Engineer: This site sets a mixed chemical problem: a binder must cover hydrophobic helix side chains while satisfying the charged groups around them. The target is the putative anti-sigma factor Srd from unclassified Caudoviricetes, possibly just one domain, and the binder is a nanobody.

The target sequence: MLTTDLEYNHIIIKMGEKIKNAGKRNILFDFTLAQFQRLFKQGTCAYSGEEFDGTGDMTIERLDPLVGYTHGNCVIVRDKLNVMRKPLDEFLREARIPDEQKVTMLELALKVAKKRVVEAGIREQQILMAKQCRANNLAKMATEMKRTRFTTVTPPNGESSEC

The starting nanobody: QVQLQESGGGLVQAGGSLRLSCAASGITISNNALAWYRQTPGKQRERIAIIYHNGITFYVDSVKGRFTISRDDAKNTMYLQMNSLIPEDTAVYYCNLLRYRRGSVENFWGRGTQVTVSS

Modelled complex:
Amino acid sequence: MLTTDLEYNHIIIKMGEKIKNAGKRNILFDFTLAQFQRLFKQGTCAYSGEEFDGTGDMTIERLDPLVGYTHGNCVIVRDKLNVMRKPLDEFLREARIPDEQKVTMLELALKVAKKRVVEAGIREQQILMAKQCRANNLAKMATEMKRTRFTTVTPPNGESSEC
Amino acid sequence: QVQLQESGGGLVQAGGSLRLSCAASGITISNNALAWYRQTPGKQRERIAIIYHNGITFYVDSVKGRFTISRDDAKNTMYLQMNSLIPEDTAVYYCNLLRYRRGSVENFWGRGTQVTVSS
């Protein structure tokens, strides 16, 4: 079937690219075609959760940089995010840090990263709430002005100022 | 919305040349594969050339050496250079964009452009 053949060709093209690049770097590449095809069925980027925009937007990342391109050691990420893993790869490669200490350091770093995500979400929500509160106060003032004889404009009550 | 627009078709004498263009909008071609198909009345649509995101190309034997598929990702446009045309090349030529994601290929088609080669 033409659609199935076209899908297969896309996978073979990507596999050929990676075999060539891994060979140039003297990095093991050890996938069956079926394993490689299964990897590329990943629907979203492992880092961002965003959908891919075709094969050129997909790149293969090793989870452990001391292991080659092997089944179980790879995920697919958007091509533009590929270089962002370099500091983590350098940490994982560091032979002067025992593996047990690397685990502890990463667990602590994960706590910080999770906390920053939560704090960013709270800040975004606070900004949205302030915008809504300001919009509500303007509507309240407009209503008050329609009913009130103008000698002075009474400020909106505390709800508007406390947002 | 995705649109593919062919241009450059027309009438040409046998032995002549034409250059077809396919401009894409609503989608970026740089990550995707692109192909040319052609169809004559009463026959199935035939893929004659394909170019992948990395520039690798394939042709059917009937056009190999005479036709050249190319892409200009900066202009979001694909081309087909058609040389040494023969009357058998007379067909409607279709632009095709192939986007692979979620384990399948999504196909987008142009409306086609007529190429007529007179003897």

Analyst: Every structure and outcome here is computed, not measured. Numbering is sequential along each chain, without an antibody scheme. Mutations are always in the binder, and each variant is compared with the baseline, the best design so far.

Engineer: What about asparagine in place of Ile56 and aspartate in place of Asn107? Ile56 in CDR2 rests on target Ile13, while Asn107 in CDR3 has no steady contact.

Analyst: The modelled interaction gets much weaker, with no reliable placement of the binder. Losing hydrophobic cover for target Ile13 may contribute.

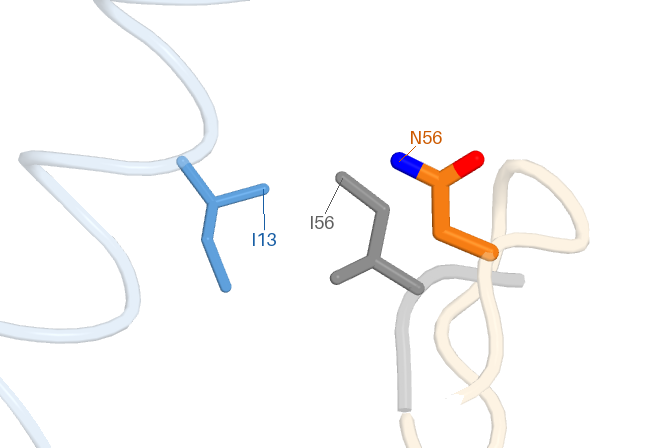
Asparagine in place of Ile56 beside target Ile13, with old side chains gray, new ones orange and target residues blue. These views use one predicted model apiece and draw its polar contacts as dashes; some don't hold up in repeat predictions, and the text doesn't count them.

Engineer: And glycine in place of Asn32, with tyrosine in place of Phe58? Asn32 in CDR1 grazes target Asp53 and Gly54, and Phe58 in CDR2 brushes target Ile13.

Analyst: The calculation strongly disfavors the pair and finds no dependable pose. Such light contacts don't explain that, though glycine might loosen CDR1.

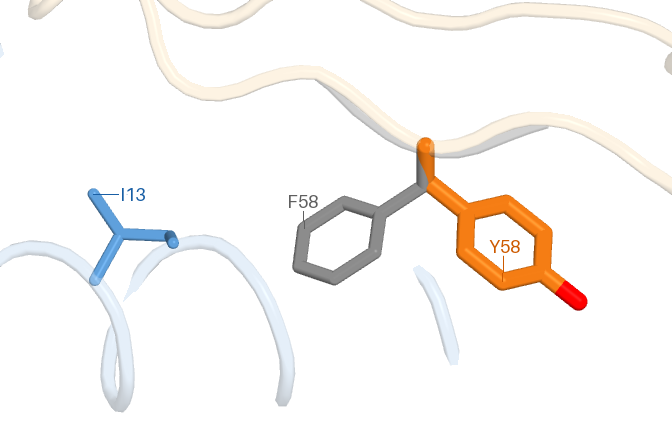
Tyrosine in place of Phe58, near target Ile13.

Engineer: How about proline in place of Leu98 and threonine in place of Ser104? Within CDR3, Leu98 skims target Leu6 and His10, and Ser104 skims target Glu7.

Analyst: This variant is predicted to bind more tightly and becomes the baseline. Pro98 sits against Leu6 and His10, and its backbone hydrogen-bonds to His10; Thr104 still only skims Glu7. Framework Arg47 gains contact with target Leu6, while Arg99 loses its packing on target Asp53. Proline may brace the loop, but its effect isn't isolated.

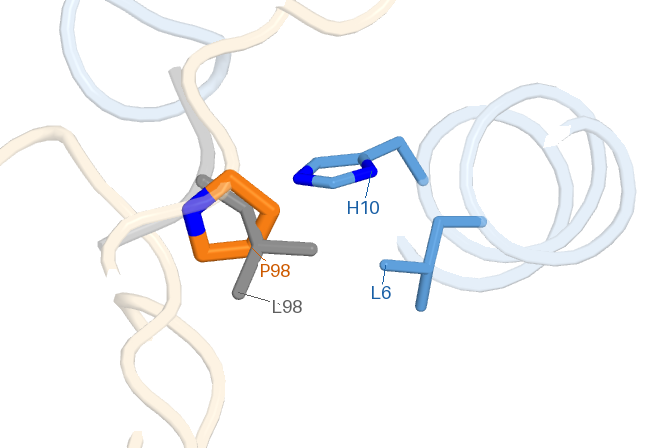
Proline in place of Leu98, with target Leu6 and His10.

Engineer: What of tryptophan in place of His53 and glutamate in place of Phe58? His53 in CDR2 hydrogen-bonds to target Glu17 and Thr55 and lies against Thr55 and Gly56. Phe58 now rests on target Ile13.

Analyst: The predicted effect is positive, and both mutations carry forward. Trp53 spans target His10, Ile13, Lys14, Thr55 and Gly56, keeping the hydrogen bond to Glu17 but not to Thr55. Glu58 just grazes target Asn9, and Tyr100 trades target Thr55 for Glu7. The larger ring plausibly helps by covering more helix while still donating a hydrogen bond.

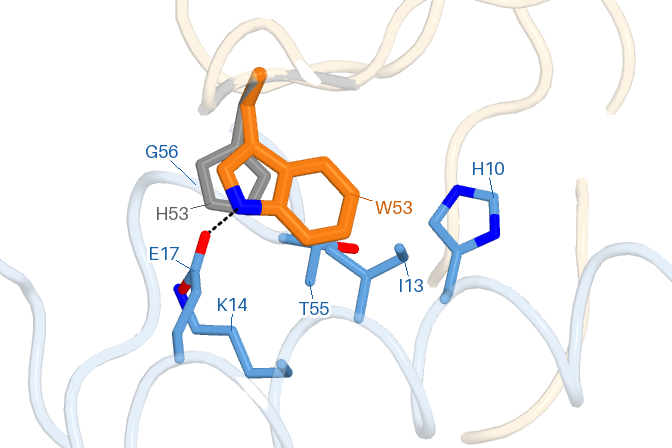
Tryptophan in place of His53, among target His10, Ile13, Lys14, Glu17, Thr55 and Gly56.

Engineer: Consider tryptophan in place of Asn54 and asparagine in place of Glu58. Asn54 in CDR2 hydrogen-bonds to target Glu17, and Glu58 grazes target Asn9.

Analyst: That comes out far behind in the prediction, without a credible pose. A bulky ring may be unable to reproduce the compact amide's bond to Glu17.

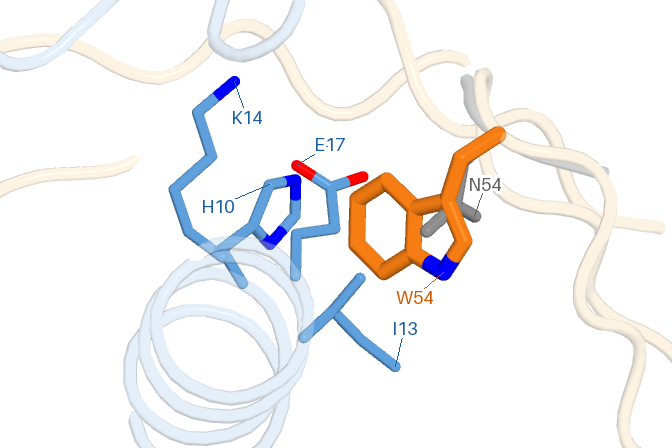
Tryptophan in place of Asn54, near target His10, Ile13, Lys14 and Glu17.

Engineer: Suppose we have threonine in place of Asn31 and isoleucine in place of Tyr52. Asn31 in CDR1 nestles against target Asp53, Gly54, Gly56 and Asp57, hydrogen-bonding to the backbone from Thr55 to Asp57. Tyr52 in CDR2 covers target Ile13.

Analyst: Predicted binding is much weaker, and the placement is uncertain. Branched side chains may fit poorly where an amide and a flat ring sit.

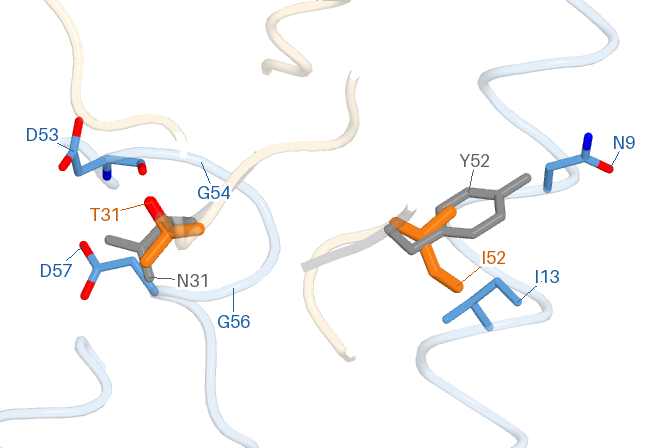
Threonine in place of Asn31 and isoleucine in place of Tyr52, near target Asn9, Ile13, Asp53, Gly54, Gly56 and Asp57.

Engineer: What happens with arginine in place of Ser30 and aspartate in place of Asn32? In CDR1, Ser30 has no steady contact, and Asn32 brushes target Asp53 and Gly54.

Analyst: The modelled interaction gets stronger, making this the baseline. Arg30 has no steady contact either, and Asp32 only brushes target Gly54 and Thr55. However, binder Arg99 gains a salt bridge to target Asp53, so the benefit may be indirect.

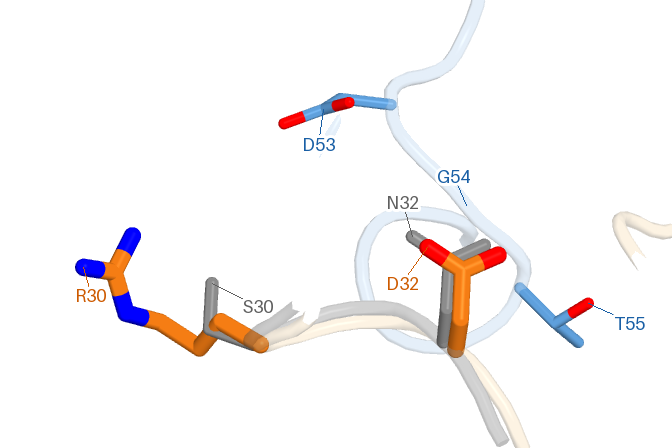
Arginine in place of Ser30 and aspartate in place of Asn32, near target Asp53, Gly54 and Thr55.

Engineer: And histidine in place of Arg99, with isoleucine in place of Asn107? Besides that salt bridge, Arg99 leans on target Gly54. Asn107 grazes target Leu6.

Analyst: The predicted effect is strongly negative, leaving no trustworthy pose. Histidine is shorter and mostly neutral, so it probably cannot keep the bridge.

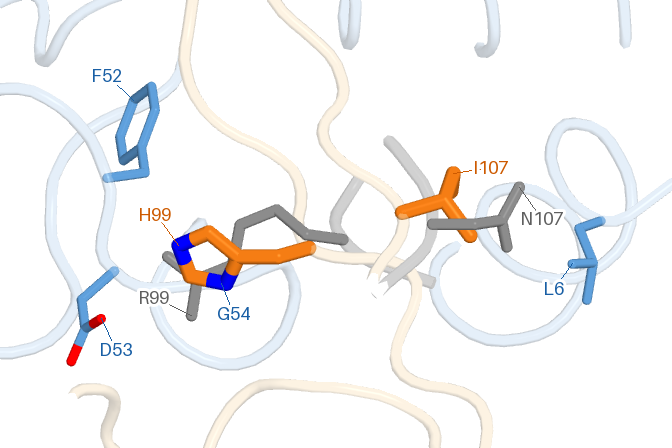
Histidine in place of Arg99 and isoleucine in place of Asn107, near target Leu6, Phe52, Asp53 and Gly54.

Engineer: How about valine in place of Asp32 and proline in place of Tyr100? Asp32 brushes target Gly54 and Thr55, while Tyr100 in CDR3 lies against target Glu7, His10, Ile11 and Phe40.

Analyst: This falls far behind in the prediction, and the binder shifts. Pro100 meets target Leu6, Gly54, Thr55 and Met58, and Val32 skims target Asp53 and Gly54. Binder Arg47 swaps target Leu6 for a salt bridge to Glu7, Asn31 loses a hydrogen bond, and Asn54 loses packing. Proline probably cannot fill the ring's space.

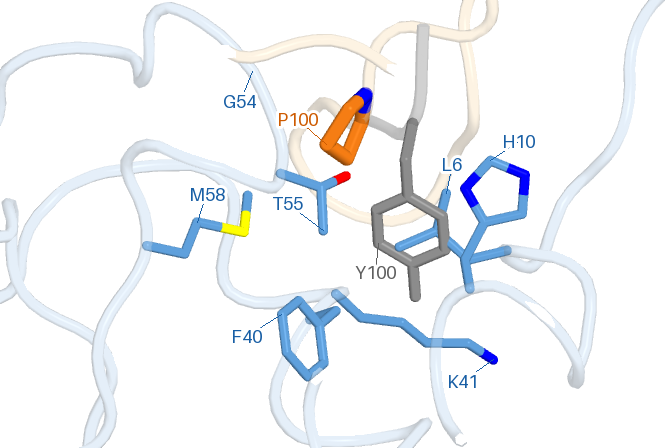
Proline in place of Tyr100, with target Leu6, His10, Phe40, Lys41, Gly54, Thr55 and Met58.

Engineer: What about valine in place of Glu58 and serine in place of Gly103? Glu58 grazes target Asn9, and Gly103 in CDR3 skims target Glu7, Phe40 and Lys41.

Analyst: The calculation disfavors it. Ser103 presses on Lys41 and Val58 has no steady partner. Binder Tyr52 and Arg102 gain packing, but Pro98 loses target His10 and Arg47 loses target Leu6. A side chain at 103 may nudge CDR3 out of position.

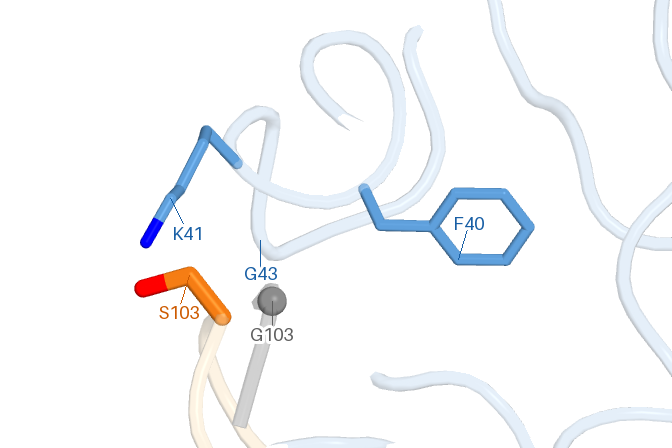
Serine in place of Gly103, near target Phe40, Lys41 and Gly43.

Engineer: Take glutamate in place of Asn54 and leucine in place of Arg99. The old residues bond to target Glu17 and Asp53, respectively.

Analyst: The variant is predicted to bind far more weakly, with no settled pose. Glutamate would face another acid, and leucine cannot form a salt bridge; either could be responsible.

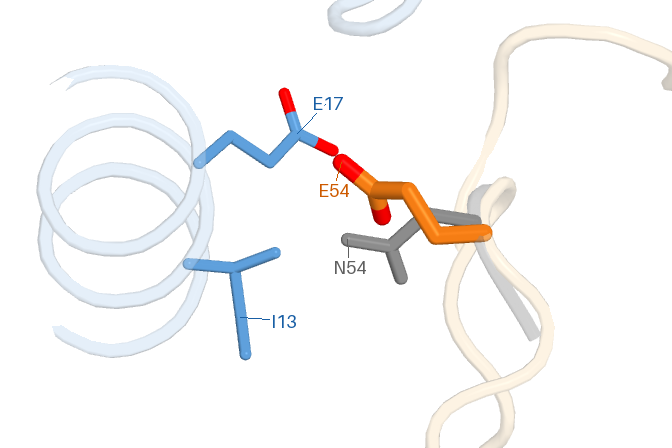
Glutamate in place of Asn54, near target Ile13 and Glu17.

Engineer: And serine in place of Thr28, with threonine in place of Tyr52? Thr28 in CDR1 brushes target Asp53, and Tyr52 lies across target Asn9 and Ile13.

Analyst: The modelled interaction weakens sharply, and no convincing pose emerges. Threonine is probably too small to replace the ring against the helix.

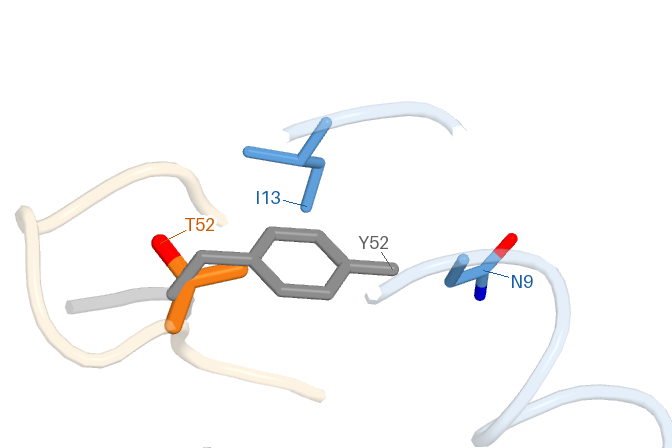
Threonine in place of Tyr52, with target Asn9 and Ile13.

Engineer: What of phenylalanine in place of Glu58 and tyrosine in place of Gly103? Glu58 grazes target Asn9, and Gly103 skims target Glu7, Phe40 and Lys41.

Analyst: The predicted effect is negative. Tyr103 rests on Lys41 and Phe58 brushes target Ile13. Binder Arg102 loses its salt bridge to target Glu51, Tyr100 loses Ile11, and Arg47 loses Leu6. Like serine, tyrosine may displace CDR3, though both variants also remove Glu58.

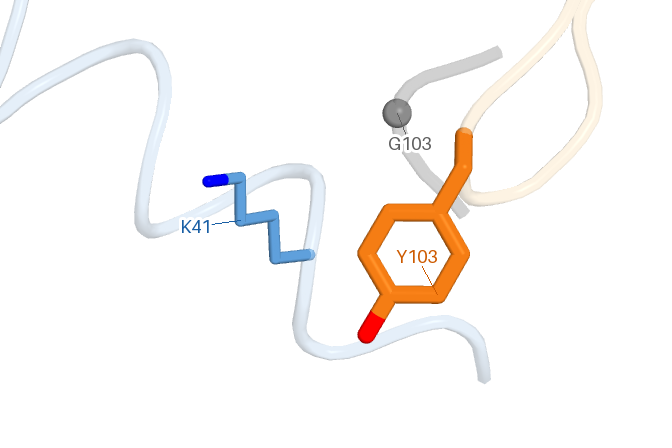
Tyrosine in place of Gly103, beside target Lys41.

Engineer: Consider arginine in place of Tyr52 and leucine in place of Tyr59. Tyr52 covers target Asn9 and Ile13; Tyr59 in CDR2 has no steady contact.

Analyst: The calculation heavily disfavors this and cannot place the binder reliably. Alongside isoleucine and threonine, arginine suggests that position 52 needs its ring, although each comes with another mutation.

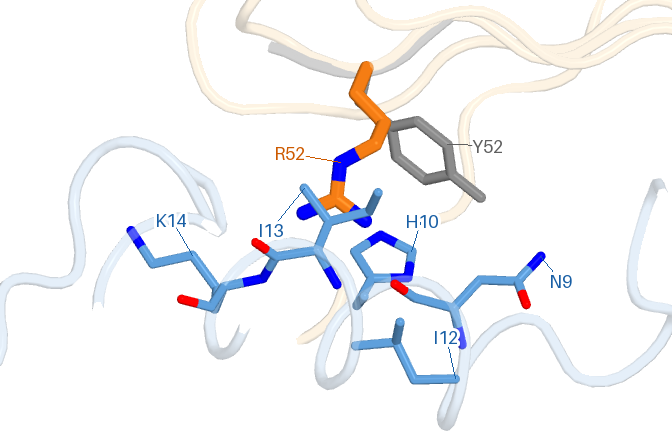
Arginine in place of Tyr52, near target Asn9, His10, Ile12, Ile13 and Lys14.

Engineer: How about serine in place of Asp32 and threonine in place of Trp53? Asp32 brushes target Gly54 and Thr55, while Trp53 spans the target helix and bonds to Glu17.

Analyst: Predicted binding is far weaker, with no dependable pose. Threonine would likely leave much of that surface uncovered.

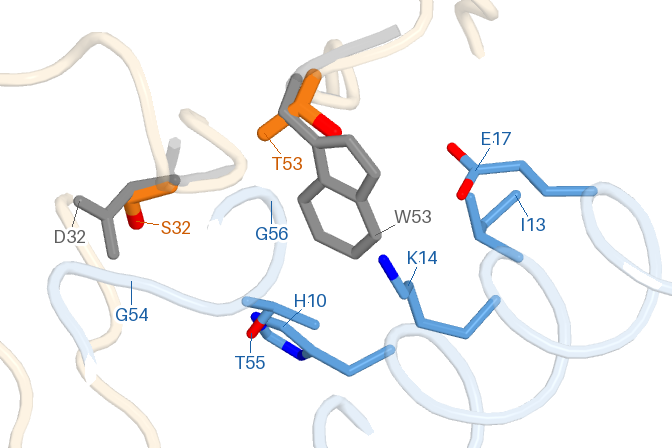
Serine in place of Asp32 and threonine in place of Trp53, near target His10, Ile13, Lys14, Glu17, Gly54, Thr55 and Gly56.

Engineer: And arginine in place of Pro98, with isoleucine in place of Arg99? Pro98 sits against target Leu6 and His10, and Arg99 pairs with target Asp53.

Analyst: The pair lands far behind in the prediction, its pose unresolved. Moving the charge one position along apparently doesn't replace the salt bridge, and proline's rigidity goes too.

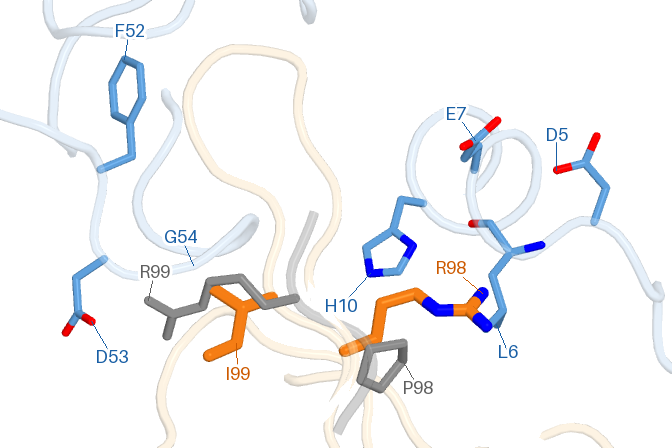
Arginine in place of Pro98 and isoleucine in place of Arg99, near target Asp5, Leu6, Glu7, His10, Phe52, Asp53 and Gly54.

Engineer: What about leucine in place of both Trp53 and Tyr100? Both rings touch target His10, with Trp53 also reaching Ile13 and Glu17, and Tyr100 reaching Ile11 and Phe40.

Analyst: The modelled interaction gets far weaker, and no reliable pose remains. Hydrophobicity alone seems insufficient, since leucine offers neither a broad face nor a side-chain hydrogen bond.

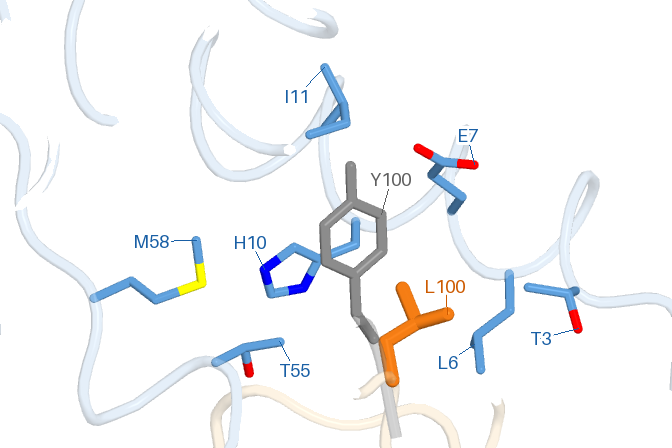
Leucine in place of Tyr100, near target Thr3, Leu6, Glu7, His10, Ile11, Thr55 and Met58.

Engineer: And aspartate in place of both Thr104 and Val105? Thr104 skims target Glu7, and Val105 in CDR3 rests on target Leu6 and Glu7.

Analyst: The predicted effect is strongly negative. Neither aspartate holds a steady contact, and Pro98 loses its packing on target His10. Glu7 probably repels the acids, which also suit Leu6 poorly.

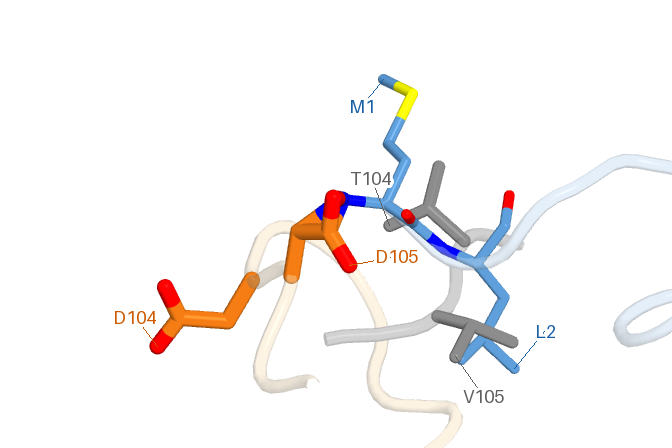
Aspartate in place of Thr104 and Val105, with target Met1 and Leu2.

Engineer: Which design is best overall?

Analyst: The one carrying Arg30, Asp32, Trp53, Glu58, Pro98 and Thr104. It is predicted to bind far more tightly than the start, with a confidently modelled interface.

Its sequence: QVQLQESGGGLVQAGGSLRLSCAASGITIRNDALAWYRQTPGKQRERIAIIYWNGITEYVDSVKGRFTISRDDAKNTMYLQMNSLIPEDTAVYYCNLPRYRRGTVENFWGRGTQVTVSS

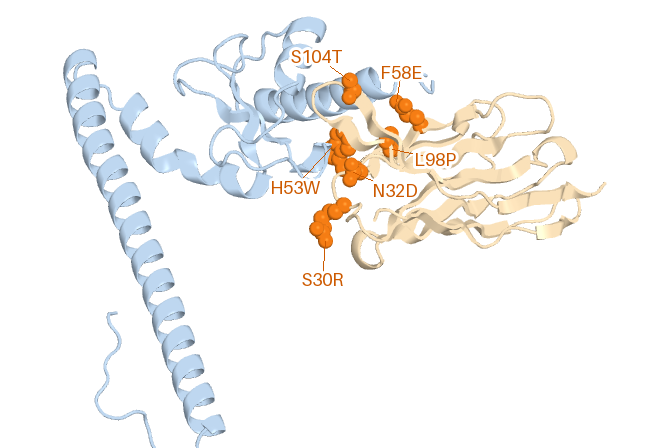
The final complex, with the target pale blue, the binder pale orange and side chains that differ from the start as orange spheres.

Engineer: So what does this target want from a binder?

Analyst: The predictions favor aromatic rings at binder positions 52, 53 and 100 against the target helix around His10, Ile11 and Ile13. Compact hydrophobic residues complete the cover: Ile56 on target Ile13, and Pro98 and Val105 on target Leu6. Binder Asn31 hydrogen-bonds to the target loop's backbone, while Trp53 and Asn54 bond to target Glu17. Arginines meet the acids, with Arg99 on target Asp53, and Arg101 and Arg102 on target Glu51.

Because mutations come in pairs, individual roles remain inferences. Still, the predictions argue against replacing those rings, removing the charge at 99, adding a side chain at 103, or placing acids opposite target Glu7 and Glu17.